# Fitting a nanobody to an acidic, partly oily toxin surface

How does a binder cover a surface where carboxylates sit beside hydrocarbon? Nonpolar side chains favor burial, while acids need polar partners to replace the water they lose. This largely helical site, on a RelE/ParE family toxin from a Bacteroidota type II toxin-antitoxin system, presents both.

Target sequence: MRVNWSKAALSQLEKALDFISGQGFIDYAIEVEDGIVSRIENLPENYNIYPIDKYKNGNDGSFRAFEFNEYRVSYRIKKSEIKILRIRHTSRKPLNY

Starting nanobody: QVQLQESGGGLVQAGGSLRLSCTYSGQTSDIGRMGWFRQAPGKERETVATILLSLGIPQYADAVKGRFTISRDNAKDTVYLEMNSLKPEDTAVYYCASLREGYGISSVDNWGQGTQVTVSS

Predicted complex (target, then binder):
């Protein structure tokens, strides 16, 4: 089982890290990136440890999310891959999808 | 062991540009992130920019944002720092560094020898 990043998720992570570092917090930006990426890379072995994503309409149990350092990461469990869908700051109004 | 070799430093007028290069070799499979750090005389070494090798996502210190660009070429095991609009305050020894990727770890594993950048007014 492999991890597949959507273009949206990559862009959202990059923009989040740009925002953090642009506030003068580059060491924290590194911590956030490391924590998010390491958790994502661990998903093939531990994909079911995180809750079902309450913001996914019609969720059949395959859409899950975790939060780290004020960021919510949404992903989908598929047969041969885990797809990273969205990375959003938890202070933003939640969007259903 | 990982070996890091910097190049591209030198003397430049304020407003000028330089491109630094860092080639990494050896047991590089555990490198998650590469970075550029700098140390001016009498000051602590500080982070300038980092790049996650797997995804190419860069991060910049506030002082260099918009002026410096970090990039990677994984085929050549090389990272670059493009420095534009240089200021006298950018004068320092610049170090390439490798950082271990892993759960909860965000630290430098290896340092290069450094390359001097001097920006004259």
């Amino acid at each position: 089982m492999r991890v597949n990043w959507s273009k949206a998720a990559l862009s959202q992570l990059e923009k989040a890290l740009d925002f953090i570092s642009g506030q003068g917090f580059i060491d924290y930006a590194i911590e956030v990136e490391d924590g998010i990426v390491s958790r994502i890379e661990n998903l093939p072995e531990n994909y079911n440890i995180y809750p079902i994503d309450k913001y996914k309409n019609g969720n059949d149990g395959s859409f899950r999310a975790f939060e780290f350092n004020e960021y919510r990461v949404s992903y989908r469990i598929k047969k041969s891959e885990i797809k990273i869908l969205r990375i959003r700051h938890t202070s933003r109004k939640p969007l259903n999808y | 062991q990982v070996q890091l070799q910097e190049s591209g430093g030198g003397l430049v007028q304020a407003g000028g540009s330089l491109r630094l290069s860092c080639t990494y070799s050896g047991q590089t499979s555990d490198i998650g992130r590469m970075g550029w750090f700098r140390q001016a005389p009498g000051k602590e070494r500080e982070t300038v920019a980092t790049i996650l090798l797997s995804l190419g996502i860069p991060q910049y210190a506030d002082a260099v944002k918009g002026r410096f660009t970090i990039s990677r070429d994984n085929a050549k095991d090389t990272v670059y720092l493009e420095m534009n609009s240089l200021k006298p305050e950018d004068t320092a020894v610049y170090y390439c560094a490798s950082l271990r990727e892993g759960y909860g770890i965000s630290s430098v594993d290896n340092w290069g020898q450094g390359t001097q950048v001097t920006v004259s007014s």

Numbering runs sequentially along each chain, without an antibody scheme. All structures and binding outcomes here are computed, and none comes from an assay. Each trial modifies the running best, initially the starting nanobody.

## Trial 1: Binder position 33

Arg33, in CDR1, lies against target Ile30 and forms salt bridges with target Glu33 and Asp34. Does changing arginine 33 to asparagine improve predicted binding?

No, it is far worse, and the starting design stays. No reliable complex emerges, probably because short, neutral asparagine cannot pair with the acids.

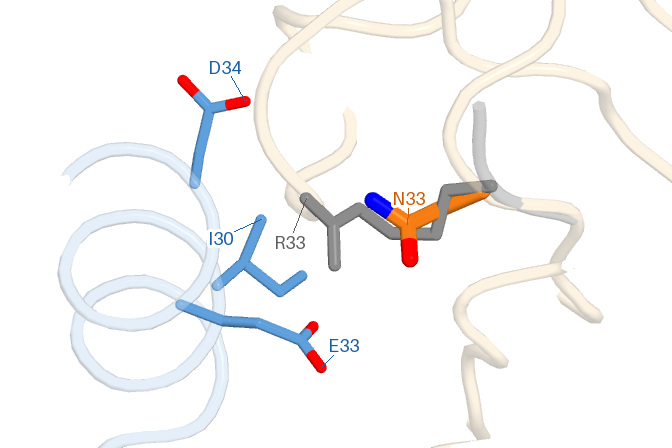
Arginine 33 to asparagine, overlaid on the earlier pose near target Ile30, Glu33 and Asp34, with old side chains gray, new ones orange and target residues blue. Throughout, dashed lines are the polar contacts of just the one model drawn; the text goes by what most predictions agree on, which may be fewer bonds.

## Trial 2: Binder positions 33 and 55

Arg33 pairs with the target acids, while Leu55, in CDR2, rests against target Trp5 and Leu10. Is predicted binding less tight after changing arginine 33 to glutamine and leucine 55 to glutamine?

Yes, much less, so neither is kept. The pose is uncertain. Losing either the charge or the nonpolar contact could be responsible.

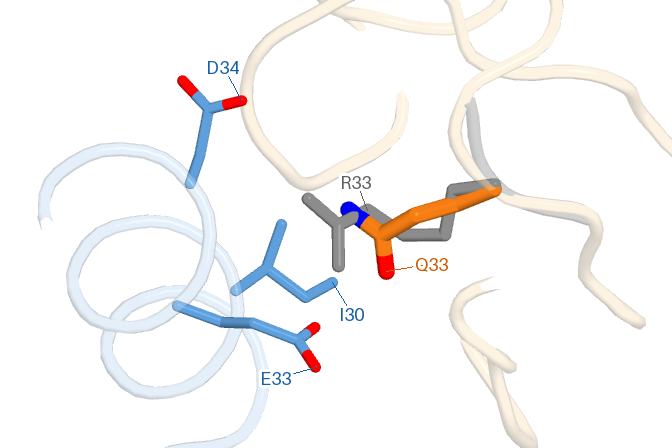
Arginine 33 to glutamine, overlaid on the earlier pose near target Ile30, Glu33 and Asp34.

## Trial 3: Binder positions 101 and 104

In CDR3, Glu101 sits near the like-charged target Glu41, and Gly104 grazes target Asp34. Do glutamate 101 to tyrosine and glycine 104 to serine raise predicted binding?

No, it falls sharply, and both are dropped. No dependable pose forms. Added bulk or lost flexibility may outweigh any relief from repulsion.

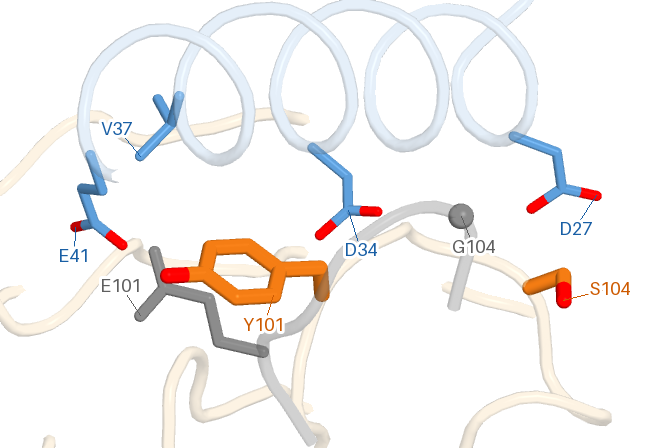
Glutamate 101 to tyrosine and glycine 104 to serine, overlaid on the earlier pose near target Asp27, Asp34, Val37 and Glu41.

## Trial 4: Binder positions 54 and 103

Ser54 brushes target Glu41, and Tyr103 brushes target Asp34 and Arg39. Would serine 54 to histidine and tyrosine 103 to phenylalanine be a predicted gain or loss?

Neither, so the starting design remains. His54 stays marginal, while the Phe103 backbone hydrogen-bonds to target Asp34. The tyrosine hydroxyl appears dispensable.

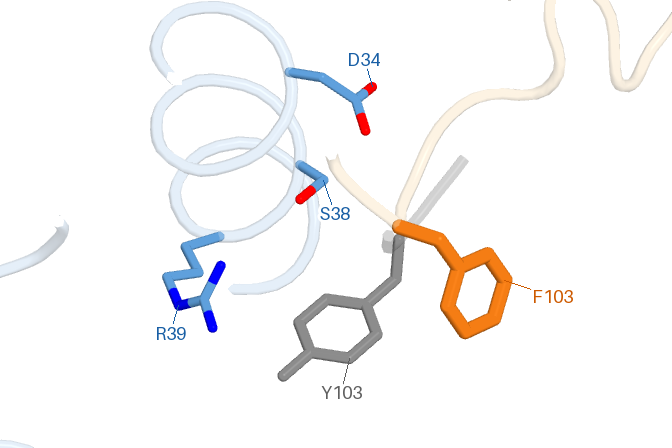
Tyrosine 103 to phenylalanine, near target Asp34, Ser38 and Arg39.

## Trial 5: Binder positions 57 and 103

Ile57 lies against target Leu13 and Glu14, and Tyr103 skims target Asp34 and Arg39. Is the binder predicted to bind better with isoleucine 57 to glutamate and tyrosine 103 to tryptophan?

No, far worse, and both are discarded. No credible complex forms. An acid among target acids is a plausible cause, as is tryptophan's size.

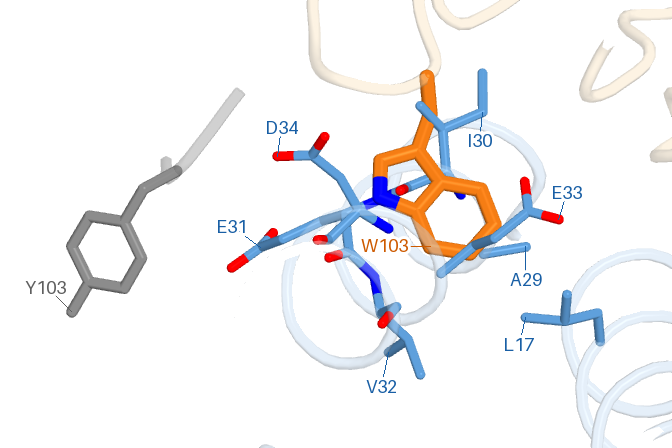
Tyrosine 103 to tryptophan, overlaid on the earlier pose near target Leu17 and Ala29 through Asp34.

## Trial 6: Binder positions 103 and 104

Tyr103 and Gly104 both lightly touch target Asp34. Will predicted binding loosen after tyrosine 103 to arginine and glycine 104 to alanine?

No, it becomes much tighter, and this is the new running best. Arg103 only grazes target Asp34, and Ala104 has no lasting contact. Binder Ala61 gains contact with target Ile26, while binder Gln59 loses its hydrogen bond to the target Ile30 backbone. These contacts hardly explain the gain, though positive charge may suit the acidic surface.

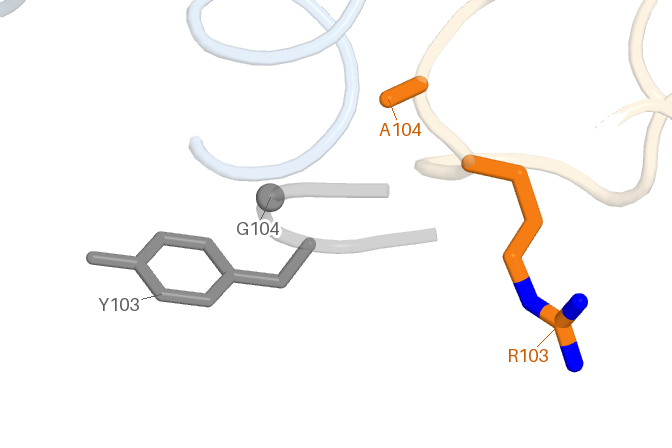
Tyrosine 103 to arginine and glycine 104 to alanine, with the old binder overlaid on the new pose and no target residue close enough to draw.

## Trial 7: Binder position 57

Ile57 now rests against target Glu14. Does isoleucine 57 to asparagine strengthen predicted binding?

No, it weakens, and isoleucine stays. Asn57 hydrogen-bonds to target Glu33, but binder Ala61, Lys65 and Ile105 lose contacts with target Ile26, Asp18 and Asp27, respectively. The new bond may come at the cost of overall fit.

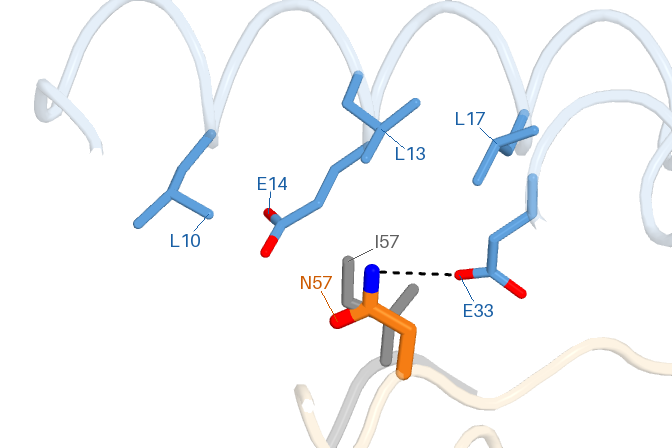
Isoleucine 57 to asparagine, near target Leu10, Leu13, Glu14, Leu17 and Glu33.

## Trial 8: Binder positions 57 and 104

Ile57 touches target Glu14, while Ala104 has no regular partner. Are isoleucine 57 to threonine and alanine 104 to glycine a predicted gain or loss?

A gain, and both join the running best. Thr57 hydrogen-bonds to target Glu33, and the restored Gly104 backbone to target Asp34. Threonine keeps isoleucine's branching, and glycine may free the loop, but their contributions cannot be separated.

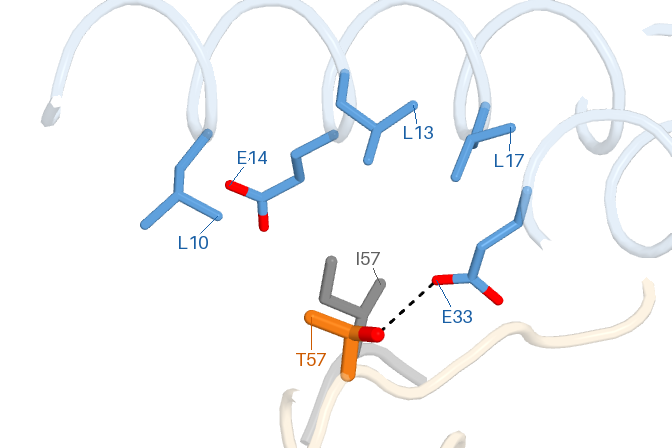
Isoleucine 57 to threonine, near target Leu10, Leu13, Glu14, Leu17 and Glu33.

## Trial 9: Binder position 55

Leu55 leans on target Trp5. Does leucine 55 to tryptophan improve predicted binding?

No, it is far worse, so leucine remains. Trp55 keeps that contact and hydrogen-bonds to target Glu41, and binder Gln59 reaches target Ile26. However, binder Thr57 loses its bond to target Glu33, suggesting that the large ring displaces CDR2.

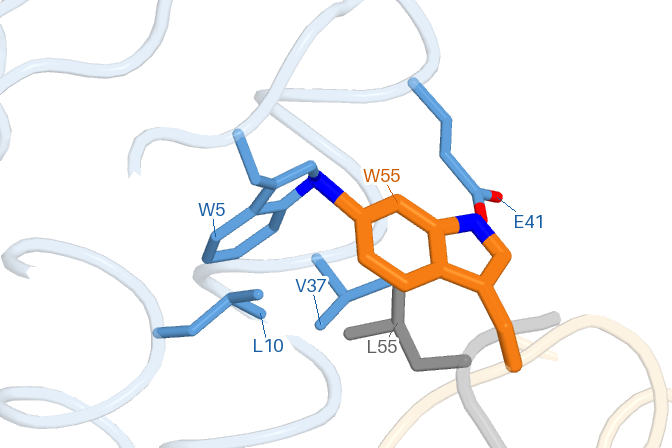
Leucine 55 to tryptophan, near target Trp5, Leu10, Val37 and Glu41.

## Trial 10: Binder positions 50 and 52

In CDR2, Thr50 meets target Ile30, and Leu52 meets target Glu33 and Val37. Is the target predicted to be held less tightly after threonine 50 to methionine and leucine 52 to tyrosine?

Yes, much less, and neither is retained. No trustworthy pose emerges. Both replacements add bulk, which may crowd the target helix.

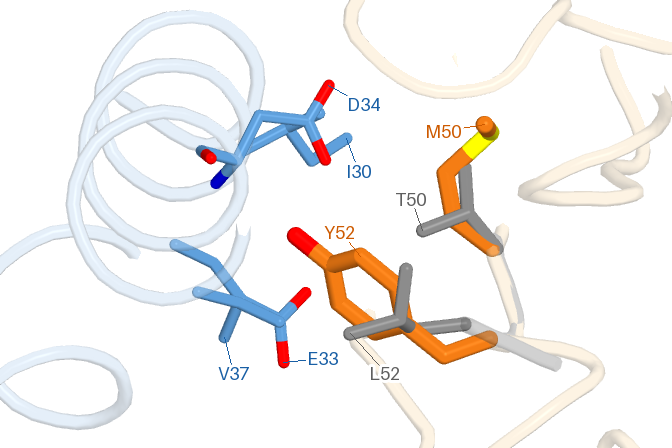
Threonine 50 to methionine and leucine 52 to tyrosine, overlaid on the earlier pose near target Ile30, Glu33, Asp34 and Val37.

## Trial 11: Binder positions 102 and 103

Gly102 skims target Asp34 and Ser38, and Arg103 skims target Asp34. Do glycine 102 to arginine and arginine 103 to lysine raise predicted binding?

No, it drops steeply, leaving the running best unchanged. Neither new residue holds a contact, and the interface rearranges, with binder Ser54 losing its hydrogen bond to target Glu41. Extra positive charge is apparently not enough.

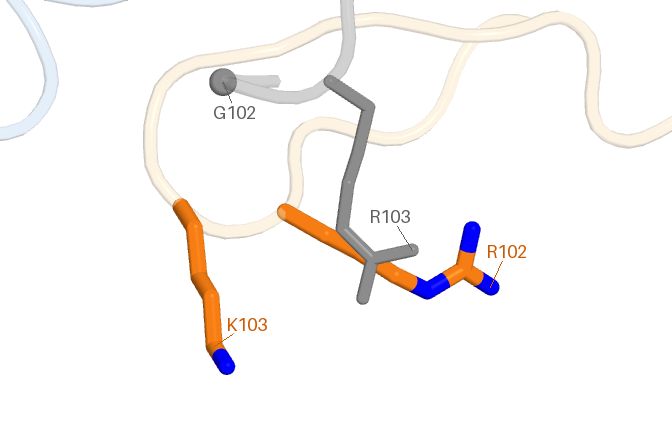
Glycine 102 to arginine and arginine 103 to lysine, with the old binder overlaid on the new pose and no target residue close enough to draw.

## Trial 12: Binder position 53

Leu53, in CDR2, makes no consistent target contact. Would leucine 53 to phenylalanine be a predicted gain or loss?

A gain, making this the running best. Phe53 also stays clear of the target, so contacts offer no explanation. It might steady the loop.

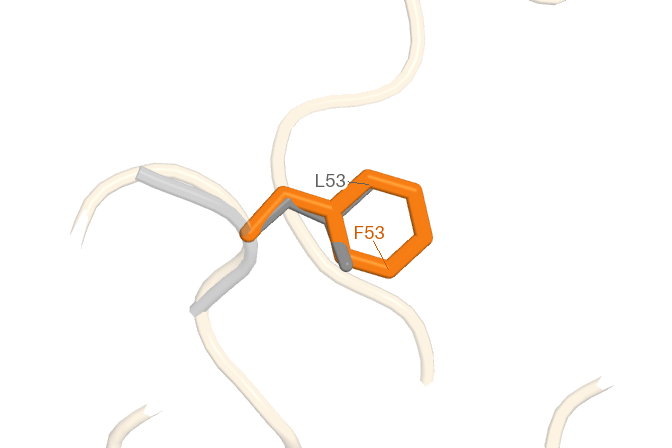
Leucine 53 to phenylalanine, with no target residue close enough to draw.

## Trial 13: Binder positions 52 and 105

Leu52 sits against target Glu33 and Val37, and Ile105 against target Asp27 and Ile30. Is predicted binding better with leucine 52 to tyrosine and isoleucine 105 to asparagine?

No, far worse, and both are dropped. Tyr52 keeps leucine's partners, but Asn105 disengages, and binder Gly102 and Arg103 lose their backbone bonds to target Asp34. Ile105 may anchor CDR3, although tyrosine could also be responsible.

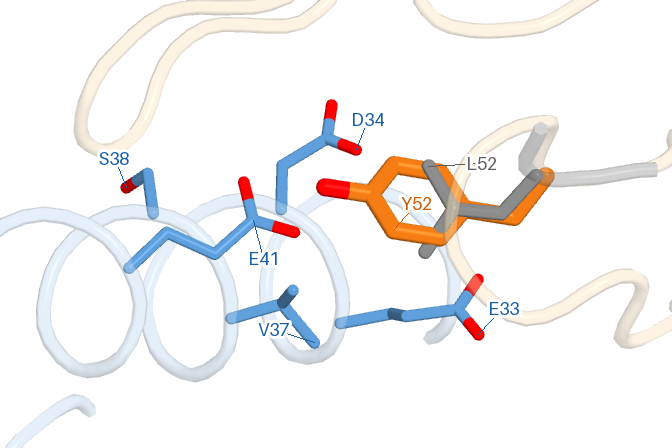
Leucine 52 to tyrosine, near target Glu33, Asp34, Val37, Ser38 and Glu41.

## Trial 14: Binder positions 57 and 101

Thr57 hydrogen-bonds to target Glu33, and Glu101 remains near target Glu41. Will threonine 57 to isoleucine and glutamate 101 to valine loosen predicted binding?

No, it is about equally tight, and the running best stands. Ile57 returns to target Glu14, while Val101 meets target Val37 and Ser38. New packing and reduced repulsion may offset the lost bond, or neither replacement may matter much.

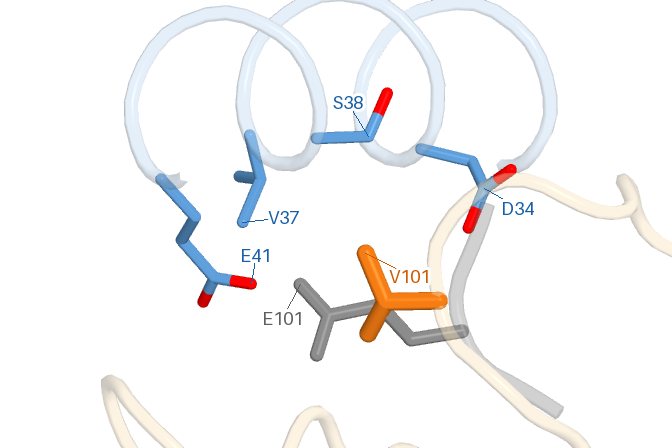
Glutamate 101 to valine, near target Asp34, Val37, Ser38 and Glu41.

## Trial 15: Binder positions 54 and 101

Ser54 hydrogen-bonds to target Glu41, the acid beside Glu101. Do serine 54 to asparagine and glutamate 101 to histidine strengthen predicted binding?

No, it weakens greatly, and neither is kept. Asn54 preserves the bond and His101 grazes target Glu41, but binder Gly102 and Arg103 lose their backbone bonds to target Asp34. A shifted CDR3 could explain the loss.

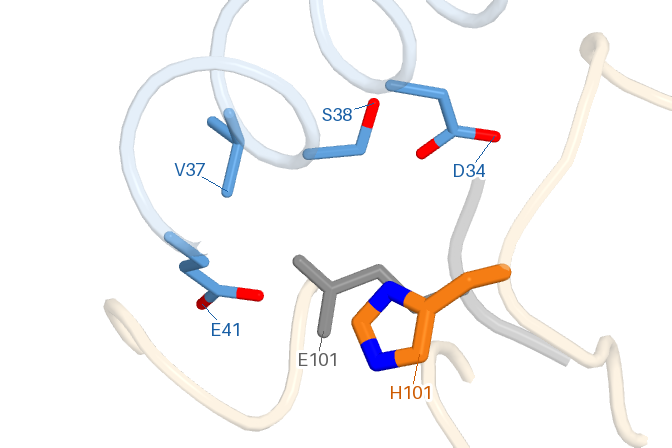
Glutamate 101 to histidine, near target Asp34, Val37, Ser38 and Glu41.

## Trial 16: Binder position 103

The Arg103 backbone hydrogen-bonds to target Asp34. Would arginine 103 to lysine be a predicted gain or loss?

Neither, so arginine stays. Lys103 only brushes target Asp34, while binder Gln59 gains packing against target Glu33. Either positive side chain seems acceptable, which points to Arg102 as the likelier problem in trial 11.

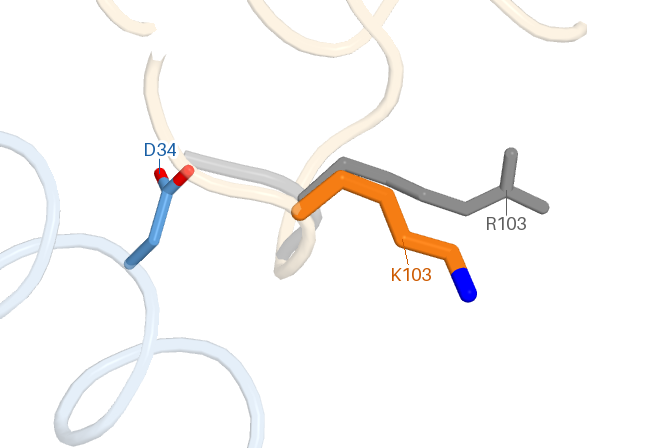
Arginine 103 to lysine, near target Asp34.

## Trial 17: Binder positions 33 and 102

Arg33 engages target Ile30, Glu33 and Asp34, and the Gly102 backbone bonds to target Asp34. Is predicted binding better with arginine 33 to leucine and glycine 102 to histidine?

No, far worse, and both are discarded. No convincing pose forms. Leucine cannot make salt bridges and histidine may crowd the loop, so either could disrupt the hold on target Asp34.

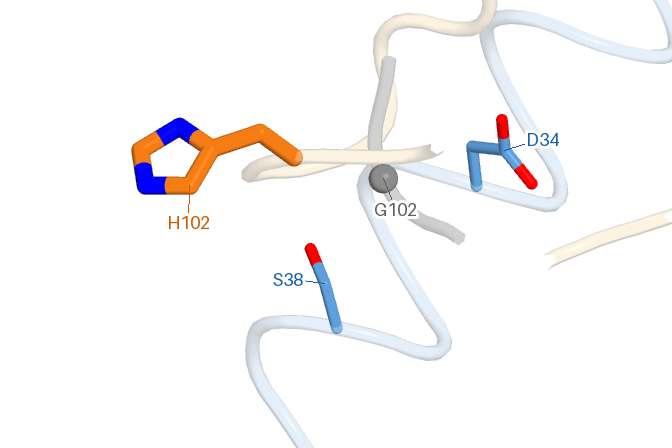
Glycine 102 to histidine, overlaid on the earlier pose near target Asp34 and Ser38.

## Trial 18: Binder positions 33 and 104

Target Asp34 meets both the Arg33 side chain and the Gly104 backbone. Is predicted binding less tight after arginine 33 to threonine and glycine 104 to lysine?

Yes, much less, so the running best holds. Thr33 makes no stable contact, Lys104 lies against target Glu31, and binder Arg103 and Lys65 lose hydrogen bonds. A charge at 104 apparently cannot substitute for one at 33.

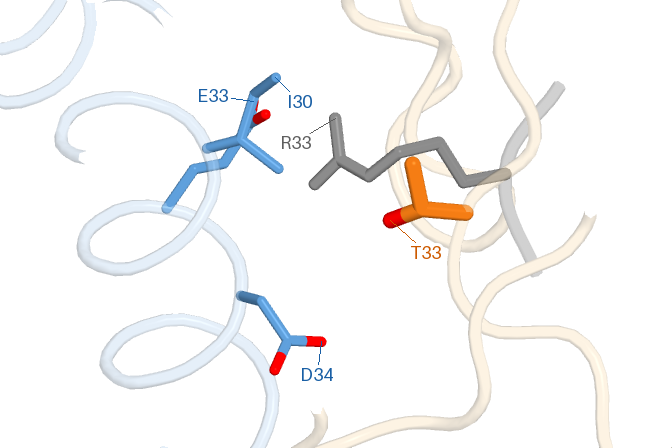
Arginine 33 to threonine, near target Ile30, Glu33 and Asp34.

## Trial 19: Binder positions 33 and 55

Arg33 spans target Ile30, Glu33 and Asp34, while Leu55 touches target Trp5. Do arginine 33 to lysine and leucine 55 to valine raise predicted binding?

No, it falls sharply, and neither is adopted. Lys33 keeps the salt bridges but loses target Ile30, and Val55 touches target Trp5 and Leu10. Binder Thr57, Gln59 and Asp62 also lose contacts. Arginine's shape may matter alongside its charge, though valine could be the cause.

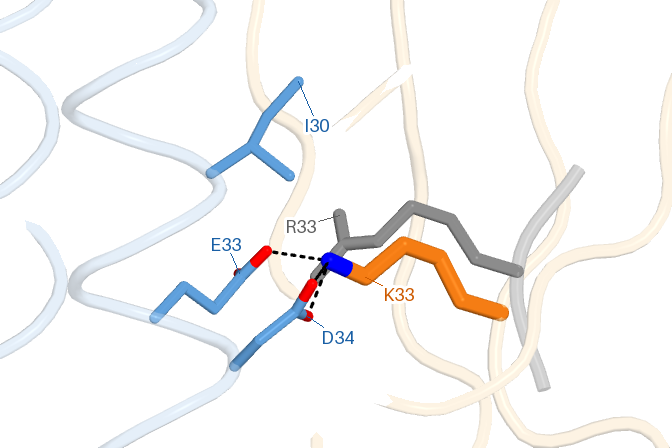
Arginine 33 to lysine, near target Ile30, Glu33 and Asp34.

## What this target wants

The best design comes from trial 12 and carries leucine 53 to phenylalanine, isoleucine 57 to threonine and tyrosine 103 to arginine. Its modelled interface is confident, and its predicted binding is far better than the starting nanobody's.

Final sequence: QVQLQESGGGLVQAGGSLRLSCTYSGQTSDIGRMGWFRQAPGKERETVATILFSLGTPQYADAVKGRFTISRDNAKDTVYLEMNSLKPEDTAVYYCASLREGRGISSVDNWGQGTQVTVSS

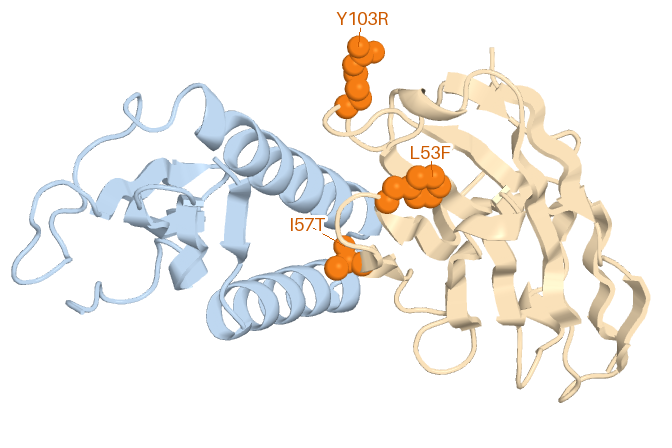
The final complex, with the target pale blue, the binder pale orange and side chains that differ from the start as orange spheres.

The predictions favor a binder that satisfies the target's acids. Binder Arg33 pairs with target Glu33 and Asp34, and every variant replacing it fares far worse, though only asparagine is tried alone. The backbone of binder residues 102 to 104 also bonds to target Asp34, which seems to suit glycines flanking arginine or lysine. Binder Thr57 and Gln59 hydrogen-bond to target Glu33, Ser54 to target Glu41, and framework Lys65 to target Ser21 and the Asp18 backbone.

Modest-sized side chains cover the nonpolar patches: binder Thr50 and Ile105 on target Ile30, Leu52 on target Val37, Leu55 on target Trp5, and Thr47 and Ala61 on target Ile26. Phenylalanine is favored at binder position 53 despite making no steady contact.

In the binder, the predictions discourage tryptophan at 55, asparagine at 57 and, less certainly, added bulk at 50, 52 or 102. They favor preserving the overall fit over gaining a hydrogen bond or removing a repulsion at its expense.